# Stepwise changes to a nanobody against a FabA/FabZ dehydratase

The target was beta-hydroxyacyl-(acyl-carrier-protein) dehydratase FabA/FabZ from Bacteroidota.

Target sequence: MIVAKDAITDFIPHRPPFVMVDNLISATRERFESDFTVTSDNVLVRDGIFQETGLIEHIAQTCAASFGYLDRKAGSEPKIGFIGAVSKVLVTELPPVGGTIRTVVTPLHQLGNIYLVKGESSLDGRILLGCELKIVVSE

Starting nanobody, numbered sequentially rather than by an antibody scheme: QLQLVESGGGLVQAGGSLRLSCTASGSILLAGWFRQGPGKEREFVAVINWDSGNTYYVDSVKGRFTISRDNAKNTLYLQMNSLKSEDTAVYYCAALALGSLNKLYWGKGTRVTVSS

This is the structural model for those sequences.
């Protein structure tokens, strides 16, 4: 674990209740890892189930925290990023309140200021959602 | 690219009511209200899921404040009833935009003063 839940807002601008990532477990140029526990008061929960939009936002915030961590480690100013596209979304299961999601993001390609990443969230070894994000970083 | 513009602040007597508005210029995932009282840190007040309409409030305003939105006008509201002097603050709307990676958007704030 490289960033604990109580420090995650040092690496992303999100503030409760807009935060959808708990711990940053690891962040390298090749792999980001995070976790997130779904609480009953989460605004992206419906009928006790964390929704697809919540999982995609959680994957996005995993990327945001990882880029923020890597920028700080390199002594760089934080950069603003946007999601240009979400693609190849496959939902197999949505997690209930009380579930702890584990997420892995694999950066696939970089062309200038554009990053393609693959994200996958799981609960207890079962796949929840996979997708690709095209992230555009402005300077 | 989300712009947020608050309005509706003003002076109101304790026990009175006021309605705040926040007009947005882009697509919203989550929107909410924060406030900062004199000499205090900014604190969460209320949040709404733009699509589902689910809401959540800080305990101190439950039953008195109601957050709502009008999707057609892309506008967030805060209805404040039974106002107390401790509700005196600058109120900020905040939003998480669809397609934003690492930005939380903030309005410039609108001042609410509750007099006794």
């Amino acid at each position: 674990m490289i960033v604990a839940k109580d420090a995650i807002t040092d690496f992303i601008p999100h503030r409760p209740p807009f935060v959808m990532v708990d711990n940053l477990i690891s962040a390298t140029r090749e792999r980001f890892e995070s976790d997130f526990t779904v609480t009953s008061d989460n605004v992206l929960v419906r009928d006790g189930i964390f929704q697809e939009t919540g999982l995609i936002e959680h994957i996005a915030q995993t990327c945001a925290a990882s880029f923020g961590y890597l920028d700080r480690k390199a002594g760089s100013e934080p950069k603003i990023g946007f999601i240009g596209a979400v693609s190849k979304v496959l939902v197999t299961e949505l997690p209930p309140v009380g579930g702890t999601i584990r997420t892995v993001v694999t950066p696939l390609h970089q062309l200038g200021n554009i990053y393609l990443v693959k994200g996958e969230s799981s609960l207890d070894g079962r796949i929840l959602l996979g997708c690709e994000l095209k992230i555009v970083v402005s300077e | 690219q989300l712009q947020l513009v608050e309005s509706g602040g003003g002076l109101v007597q304790a026990g009175g009511s006021l309605r705040l508005s926040c007009t947005a210029s882009g697509s919203i995932l989550l929107a909410g209200w924060f406030r900062q009282g004199p000499g205090k840190e900014r604190e969460f007040v209320a949040v709404i899921n733009w699509d589902s309409g689910n809401t959540y409030y800080v305990d101190s305003v439950k039953g008195r404040f109601t957050i709502s939105r009008d999707n057609a006008k892309n506008t967030l509201y805060l209805q404040m009833n039974s106002l107390k002097s401790e509700d005196t603050a600058v109120y900020y709307c905040a939003a998480l935009a669809l397609g934003s990676l690492n930005k939380l958007y903030w309005g410039k704030g609108t001042r609410v003063t509750v007099s006794s």

All structures and binding outcomes here were predicted by computation, and none was measured in an assay.

## Step 1: p.Leu101Met + p.Tyr105Val

The binder carrying p.Leu101Met + p.Tyr105Val ranked far lower than the starting baseline. Its Leu101 had nestled between the target's helical Ala60, Ala64 and Phe67 and strand residues Gly81, Phe82, Ile83 and Ile135, while binder Tyr105 had no consistent contact. The variant could not be placed reliably. Flexible methionine may have suited that pocket less well than leucine, though neither change was tested alone.

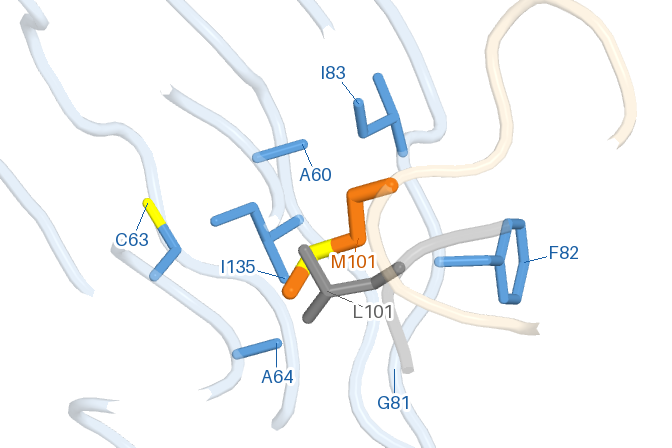
The p.Leu101Met change near target Ala60, Phe82 and Ile135, with the old side chain gray, the new one orange and target residues blue. Only one of the repeated predictions is pictured each time, with dashes for its possible hydrogen bonds; the text follows the consensus of the predictions, so the two can differ.

## Step 2: p.Leu101Ile + p.Lys103Ala

With p.Leu101Ile + p.Lys103Ala, predicted binding was much weaker. Ile101 kept the backbone hydrogen bond to target Gly81 but no longer reached Ala64, Phe67 or Phe82, and binder Asn102 lost its own bond to Gly81. Position 103 only grazed target Pro13 and His14 either way. Isoleucine branches closer to the backbone than leucine, which probably spoiled the fit.

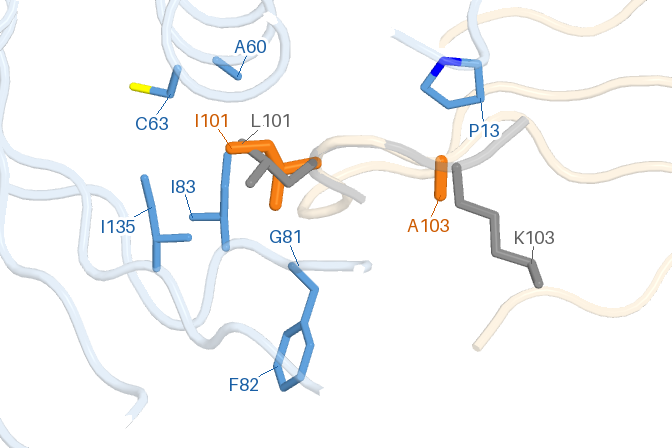
The p.Leu101Ile + p.Lys103Ala changes with target Pro13, Ala60, Gly81 and Ile83.

## Step 3: p.Ser52Trp + p.Leu96Gly

The pair p.Ser52Trp + p.Leu96Gly was predicted to impair binding severely. Binder Leu96 had rested against target Glu57, whereas Ser52 had no regular partner. No dependable complex emerged, but glycine would remove that packing and loosen the loop, and tryptophan might add unwelcome bulk.

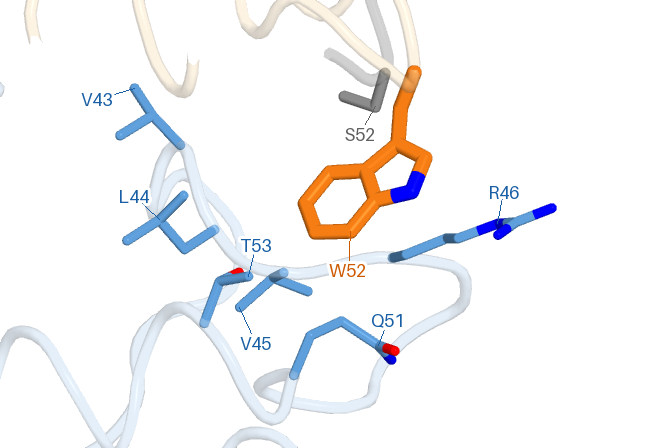
The p.Ser52Trp change near target Val43, Leu44, Val45 and Arg46.

## Step 4: p.Gly53Pro + p.Leu96Lys

Introducing p.Gly53Pro + p.Leu96Lys made predicted binding stronger, and this design became the baseline. Lys96 kept leucine's packing against target Glu57, added a salt bridge to it, and also reached His14 and Phe18. Lysine plausibly suited the site by offering a hydrocarbon stem with a positive tip. Binder Pro53 made no lasting contact but may have stiffened its loop, where Asn54 gained a hydrogen bond to the backbone of target Val43. Either change could have contributed.

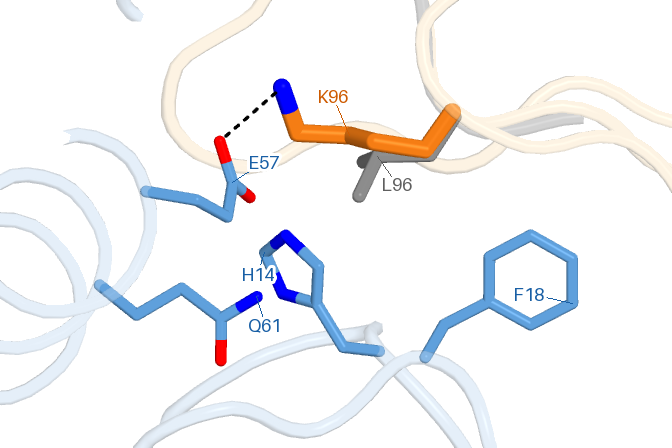
The p.Leu96Lys change among target His14, Phe18, Glu57 and Gln61.

## Step 5: p.Leu101Glu + p.Asn102Tyr

The variant with p.Leu101Glu + p.Asn102Tyr ranked far below the new baseline. Binder Asn102 had hydrogen-bonded to the backbone of target Lys79 and Gly81, an arrangement a tyrosine ring would struggle to copy. Glutamate would also bring a charge into the hydrophobic pocket that held Leu101. Both explanations remained inferences, since the variant's placement was uncertain.

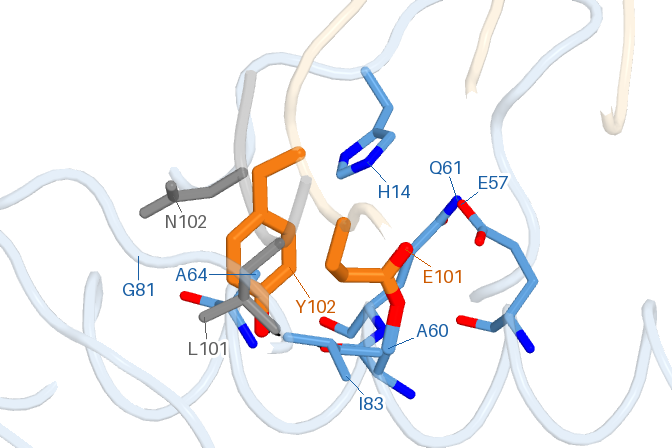
The p.Leu101Glu + p.Asn102Tyr changes with target His14, Ala60, Ala64 and Gly81.

## Step 6: p.Gly32Tyr + p.Asn54Val

Predicted binding was far weaker after p.Gly32Tyr + p.Asn54Val. Binder Gly32 had lain just within reach of target Phe18, so there may have been no room for a ring. Valine could not reproduce the side-chain hydrogen bonds from Asn54 to the backbone of target Val43 and Val45. No trustworthy binding geometry was available to check either idea.

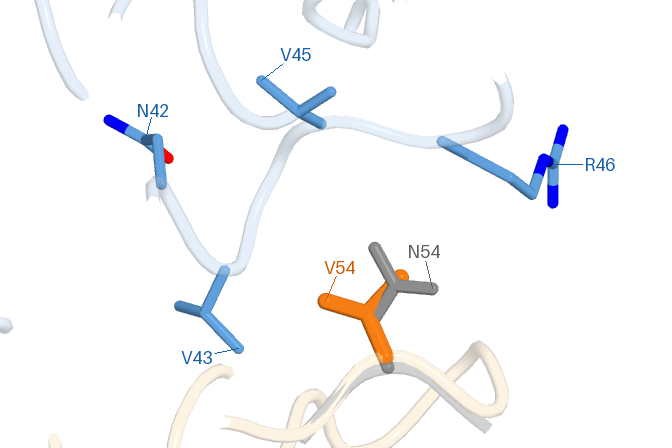
The p.Asn54Val change, overlaid on the baseline pose, near target Val43, Val45 and Arg46.

## Step 7: p.Gly99Tyr + p.Ser100Ala

Together, p.Gly99Tyr + p.Ser100Ala were predicted to improve binding, and both were carried forward. Tyr99 retained glycine's main-chain hydrogen bond with target Ile83, and Ala100, like serine, only brushed target Gly81 and Ile83. The contacts did not explain the gain. Replacing glycine may have restrained the loop in a shape suited to pairing with the target strand.

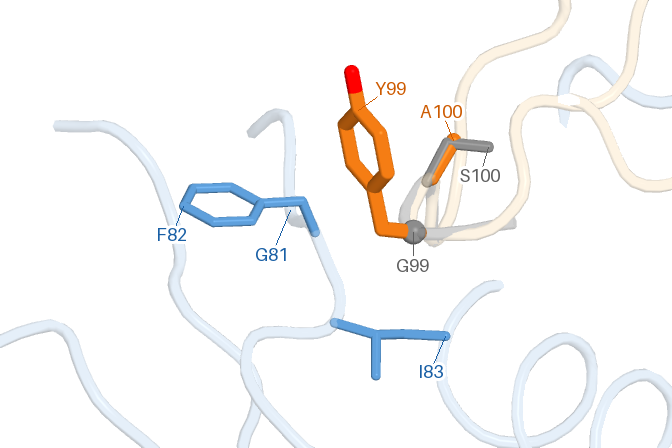
The p.Gly99Tyr + p.Ser100Ala changes beside target Gly81, Phe82 and Ile83.

## Step 8: p.Leu30Tyr + p.Tyr99Val

With p.Leu30Tyr + p.Tyr99Val, the design ranked much lower. Tyr30 kept leucine's contacts with target Phe18, Val43 and Leu44, adding Met20 and a hydrogen bond to the Phe18 backbone. Val99 preserved the bond to target Ile83. These contacts did not account for the drop, although fitting a larger, more polar side chain into a hydrophobic patch may have carried a cost.

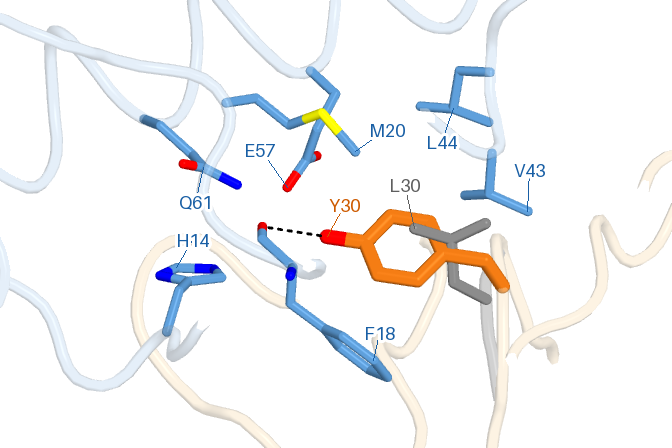
The p.Leu30Tyr change among target Phe18, Met20, Val43 and Leu44.

## Step 9: p.Tyr99Phe + p.Asn102Pro

Combining p.Tyr99Phe + p.Asn102Pro left predicted binding much weaker. Phenylalanine merely removed a hydroxyl from a residue that bonded through its backbone. Proline seemed the likelier cause, since it constrains the loop and cannot donate the hydrogen bonds Asn102 had made to target Lys79 and Gly81. The variant's own contacts could not be established.

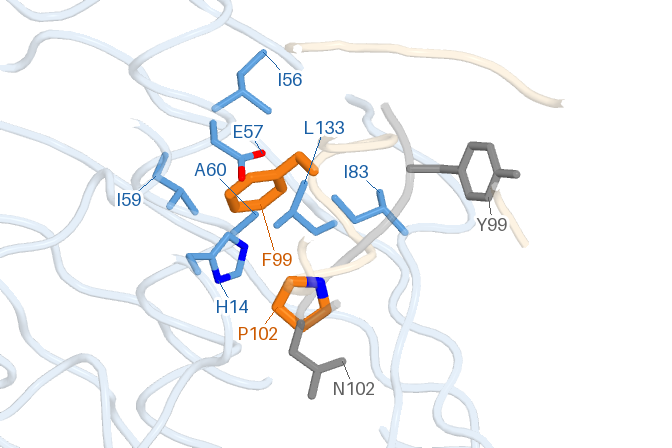
The p.Tyr99Phe + p.Asn102Pro changes, overlaid on the baseline pose, with target His14, Glu57, Ala60 and Ile83.

## Step 10: p.Leu29Ile + p.Tyr56Gly

The design bearing p.Leu29Ile + p.Tyr56Gly ranked lower than the baseline. Ile29 lay against target Glu57 as leucine had. Binder Tyr56 had leaned on target Asp41, whereas glycine only skimmed Val43. Losing the ring's packing probably mattered, even though binder Asn54 picked up some packing with Val43.

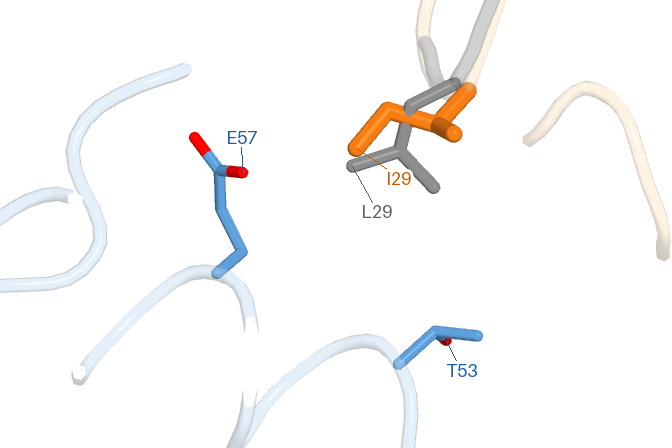
The p.Leu29Ile change beside target Thr53 and Glu57.

## Step 11: p.Ile48Val + p.Asn102Phe

The changes p.Ile48Val + p.Asn102Phe were predicted to impair binding greatly. Binder Ile48 had made only marginal contact with target Val43, and the variant found no convincing position on the target. Like tyrosine and proline earlier, phenylalanine removed the Asn102 amide that bonded to target Lys79 and Gly81. That pattern suggested the amide mattered, though each replacement came with a second change.

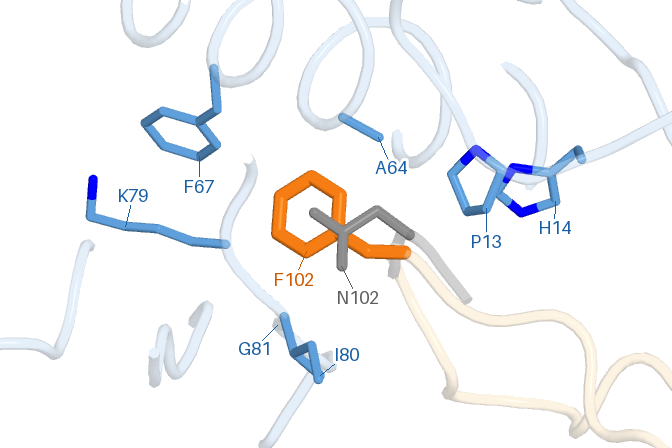
The p.Asn102Phe change near target Pro13, Lys79, Ile80 and Gly81.

## Step 12: p.Asn54Met + p.Lys103Ala

With p.Asn54Met + p.Lys103Ala, the design ranked higher and became the baseline. Met54 traded hydrogen bonds to the backbone of target Val43 and Val45 for packing against Val43 and Arg46, and binder Pro53 now met Arg46 too. A long nonpolar side chain plausibly suited the valine and the arginine's hydrocarbon stem, though the credit could not be divided. Ala103 stayed at the fringe, near target Pro13 and His14. Its presence here suggested that Ile101 had been the main problem in step 2.

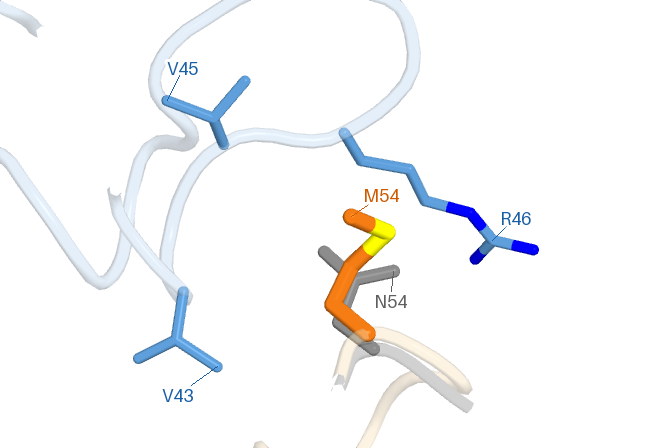
The p.Asn54Met change beside target Val43, Val45 and Arg46.

## Step 13: p.Met54Val + p.Ala100Tyr

After p.Met54Val + p.Ala100Tyr, predicted binding was far weaker. The shorter Val54 still touched target Val43, but both it and binder Pro53 lost Arg46. Tyr100 gained contact with target Phe82, and binder Asn102 with target Ala64. Those additions apparently did not offset the loss, or the tyrosine brought a cost of its own.

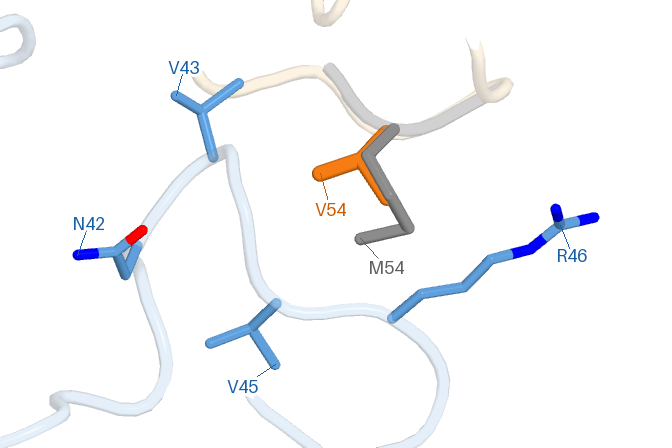
The p.Met54Val change near target Asn42, Val43, Val45 and Arg46.

## Step 14: p.Leu30Met + p.Val47Trp

The p.Leu30Met + p.Val47Trp variant ranked far lower. Binder Leu30 and Val47 had both pressed against target Phe18 and Val43, with Val47 also meeting Pro17. Tryptophan was probably too large for this hydrophobic cluster, but the modelled complex was too uncertain to show it.

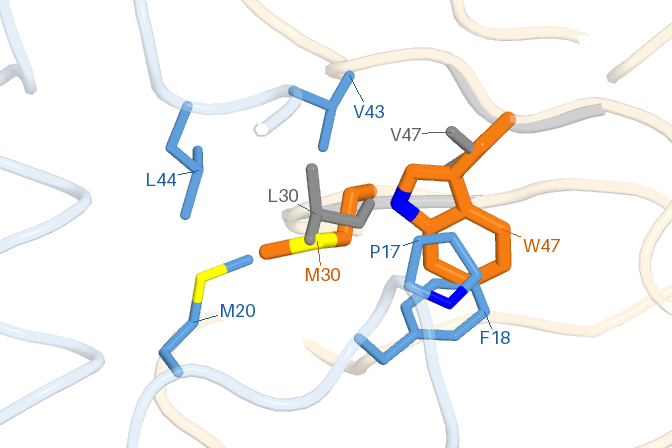
The p.Leu30Met + p.Val47Trp changes, overlaid on the baseline pose, with target Pro17, Phe18, Val43 and Leu44.

## Step 15: p.Gly32Tyr + p.Pro53Ser

Pairing p.Gly32Tyr + p.Pro53Ser was predicted to impair binding sharply. As in step 6, a design with Tyr32 could not be positioned reliably, consistent with crowding at target Phe18. Serine also replaced the rigid proline that had rested on target Arg46.

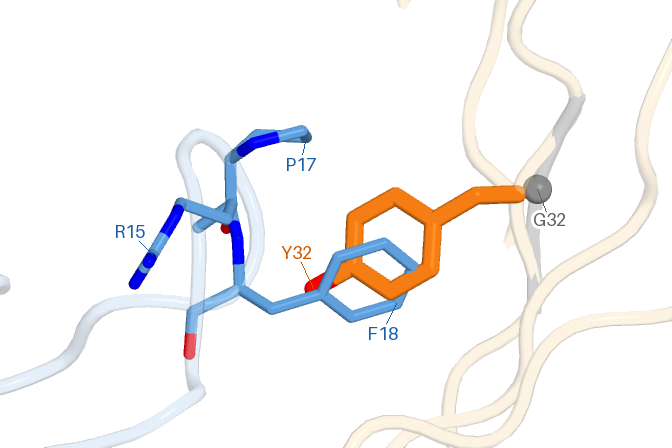
The p.Gly32Tyr change, overlaid on the baseline pose, near target Arg15, Pro17 and Phe18.

## Step 16: p.Ala94Phe + p.Ala103Ile

Predicted binding with p.Ala94Phe + p.Ala103Ile was much weaker. Phe94 touched target Phe18 as alanine had, and Ile103 reached target Ile80. However, binder Val47, Met54 and Lys96 lost contact with target Pro17, Val43 and Phe18, respectively. The added bulk may have wedged the surfaces apart.

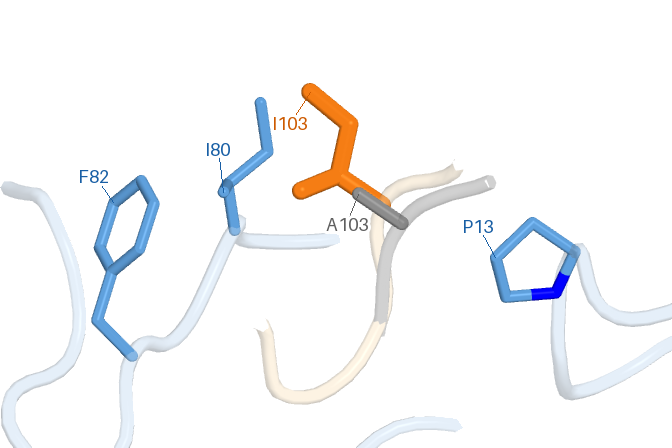
The p.Ala103Ile change near target Pro13, Ile80 and Phe82.

## The best design and what the target favored

The best design came from step 12 and ranked far higher than the start, with a confidently predicted interface. It carried p.Gly53Pro + p.Asn54Met + p.Leu96Lys + p.Gly99Tyr + p.Ser100Ala + p.Lys103Ala.

Final sequence: QLQLVESGGGLVQAGGSLRLSCTASGSILLAGWFRQGPGKEREFVAVINWDSPMTYYVDSVKGRFTISRDNAKNTLYLQMNSLKSEDTAVYYCAAKALYALNALYWGKGTRVTVSS

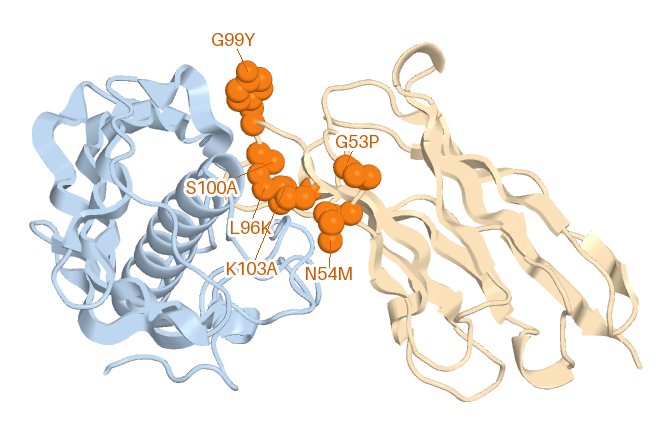
The whole final complex, with the target pale blue, the binder pale orange and side chains that differ from the start as orange spheres.

The predictions favored keeping binder Leu101 in the hydrophobic pocket between the target's helix and strands, and Asn102 bonded to the backbone of target Lys79 and Gly81. Binder residues 99 and 101 paired through their backbones with target Ile83 and Gly81, and Tyr99 with Ala100 was the preferred combination alongside.

Around target Pro17, Phe18 and Val43, they favored a nonpolar surface of binder Leu30, Phe34, Phe44, Val47 and Leu104, with small residues at 32 and 94. They also favored a long, positive Lys96 opposite target Glu57, nonpolar Pro53 and Met54 against target Arg46, and the Tyr56 ring against target Asp41.

The changes to avoid, judging from predictions on paired changes, were replacing binder Leu101 or Asn102, adding large rings at 30, 32, 47 or 94, shortening 54 to valine, and reducing 56 or 96 to glycine.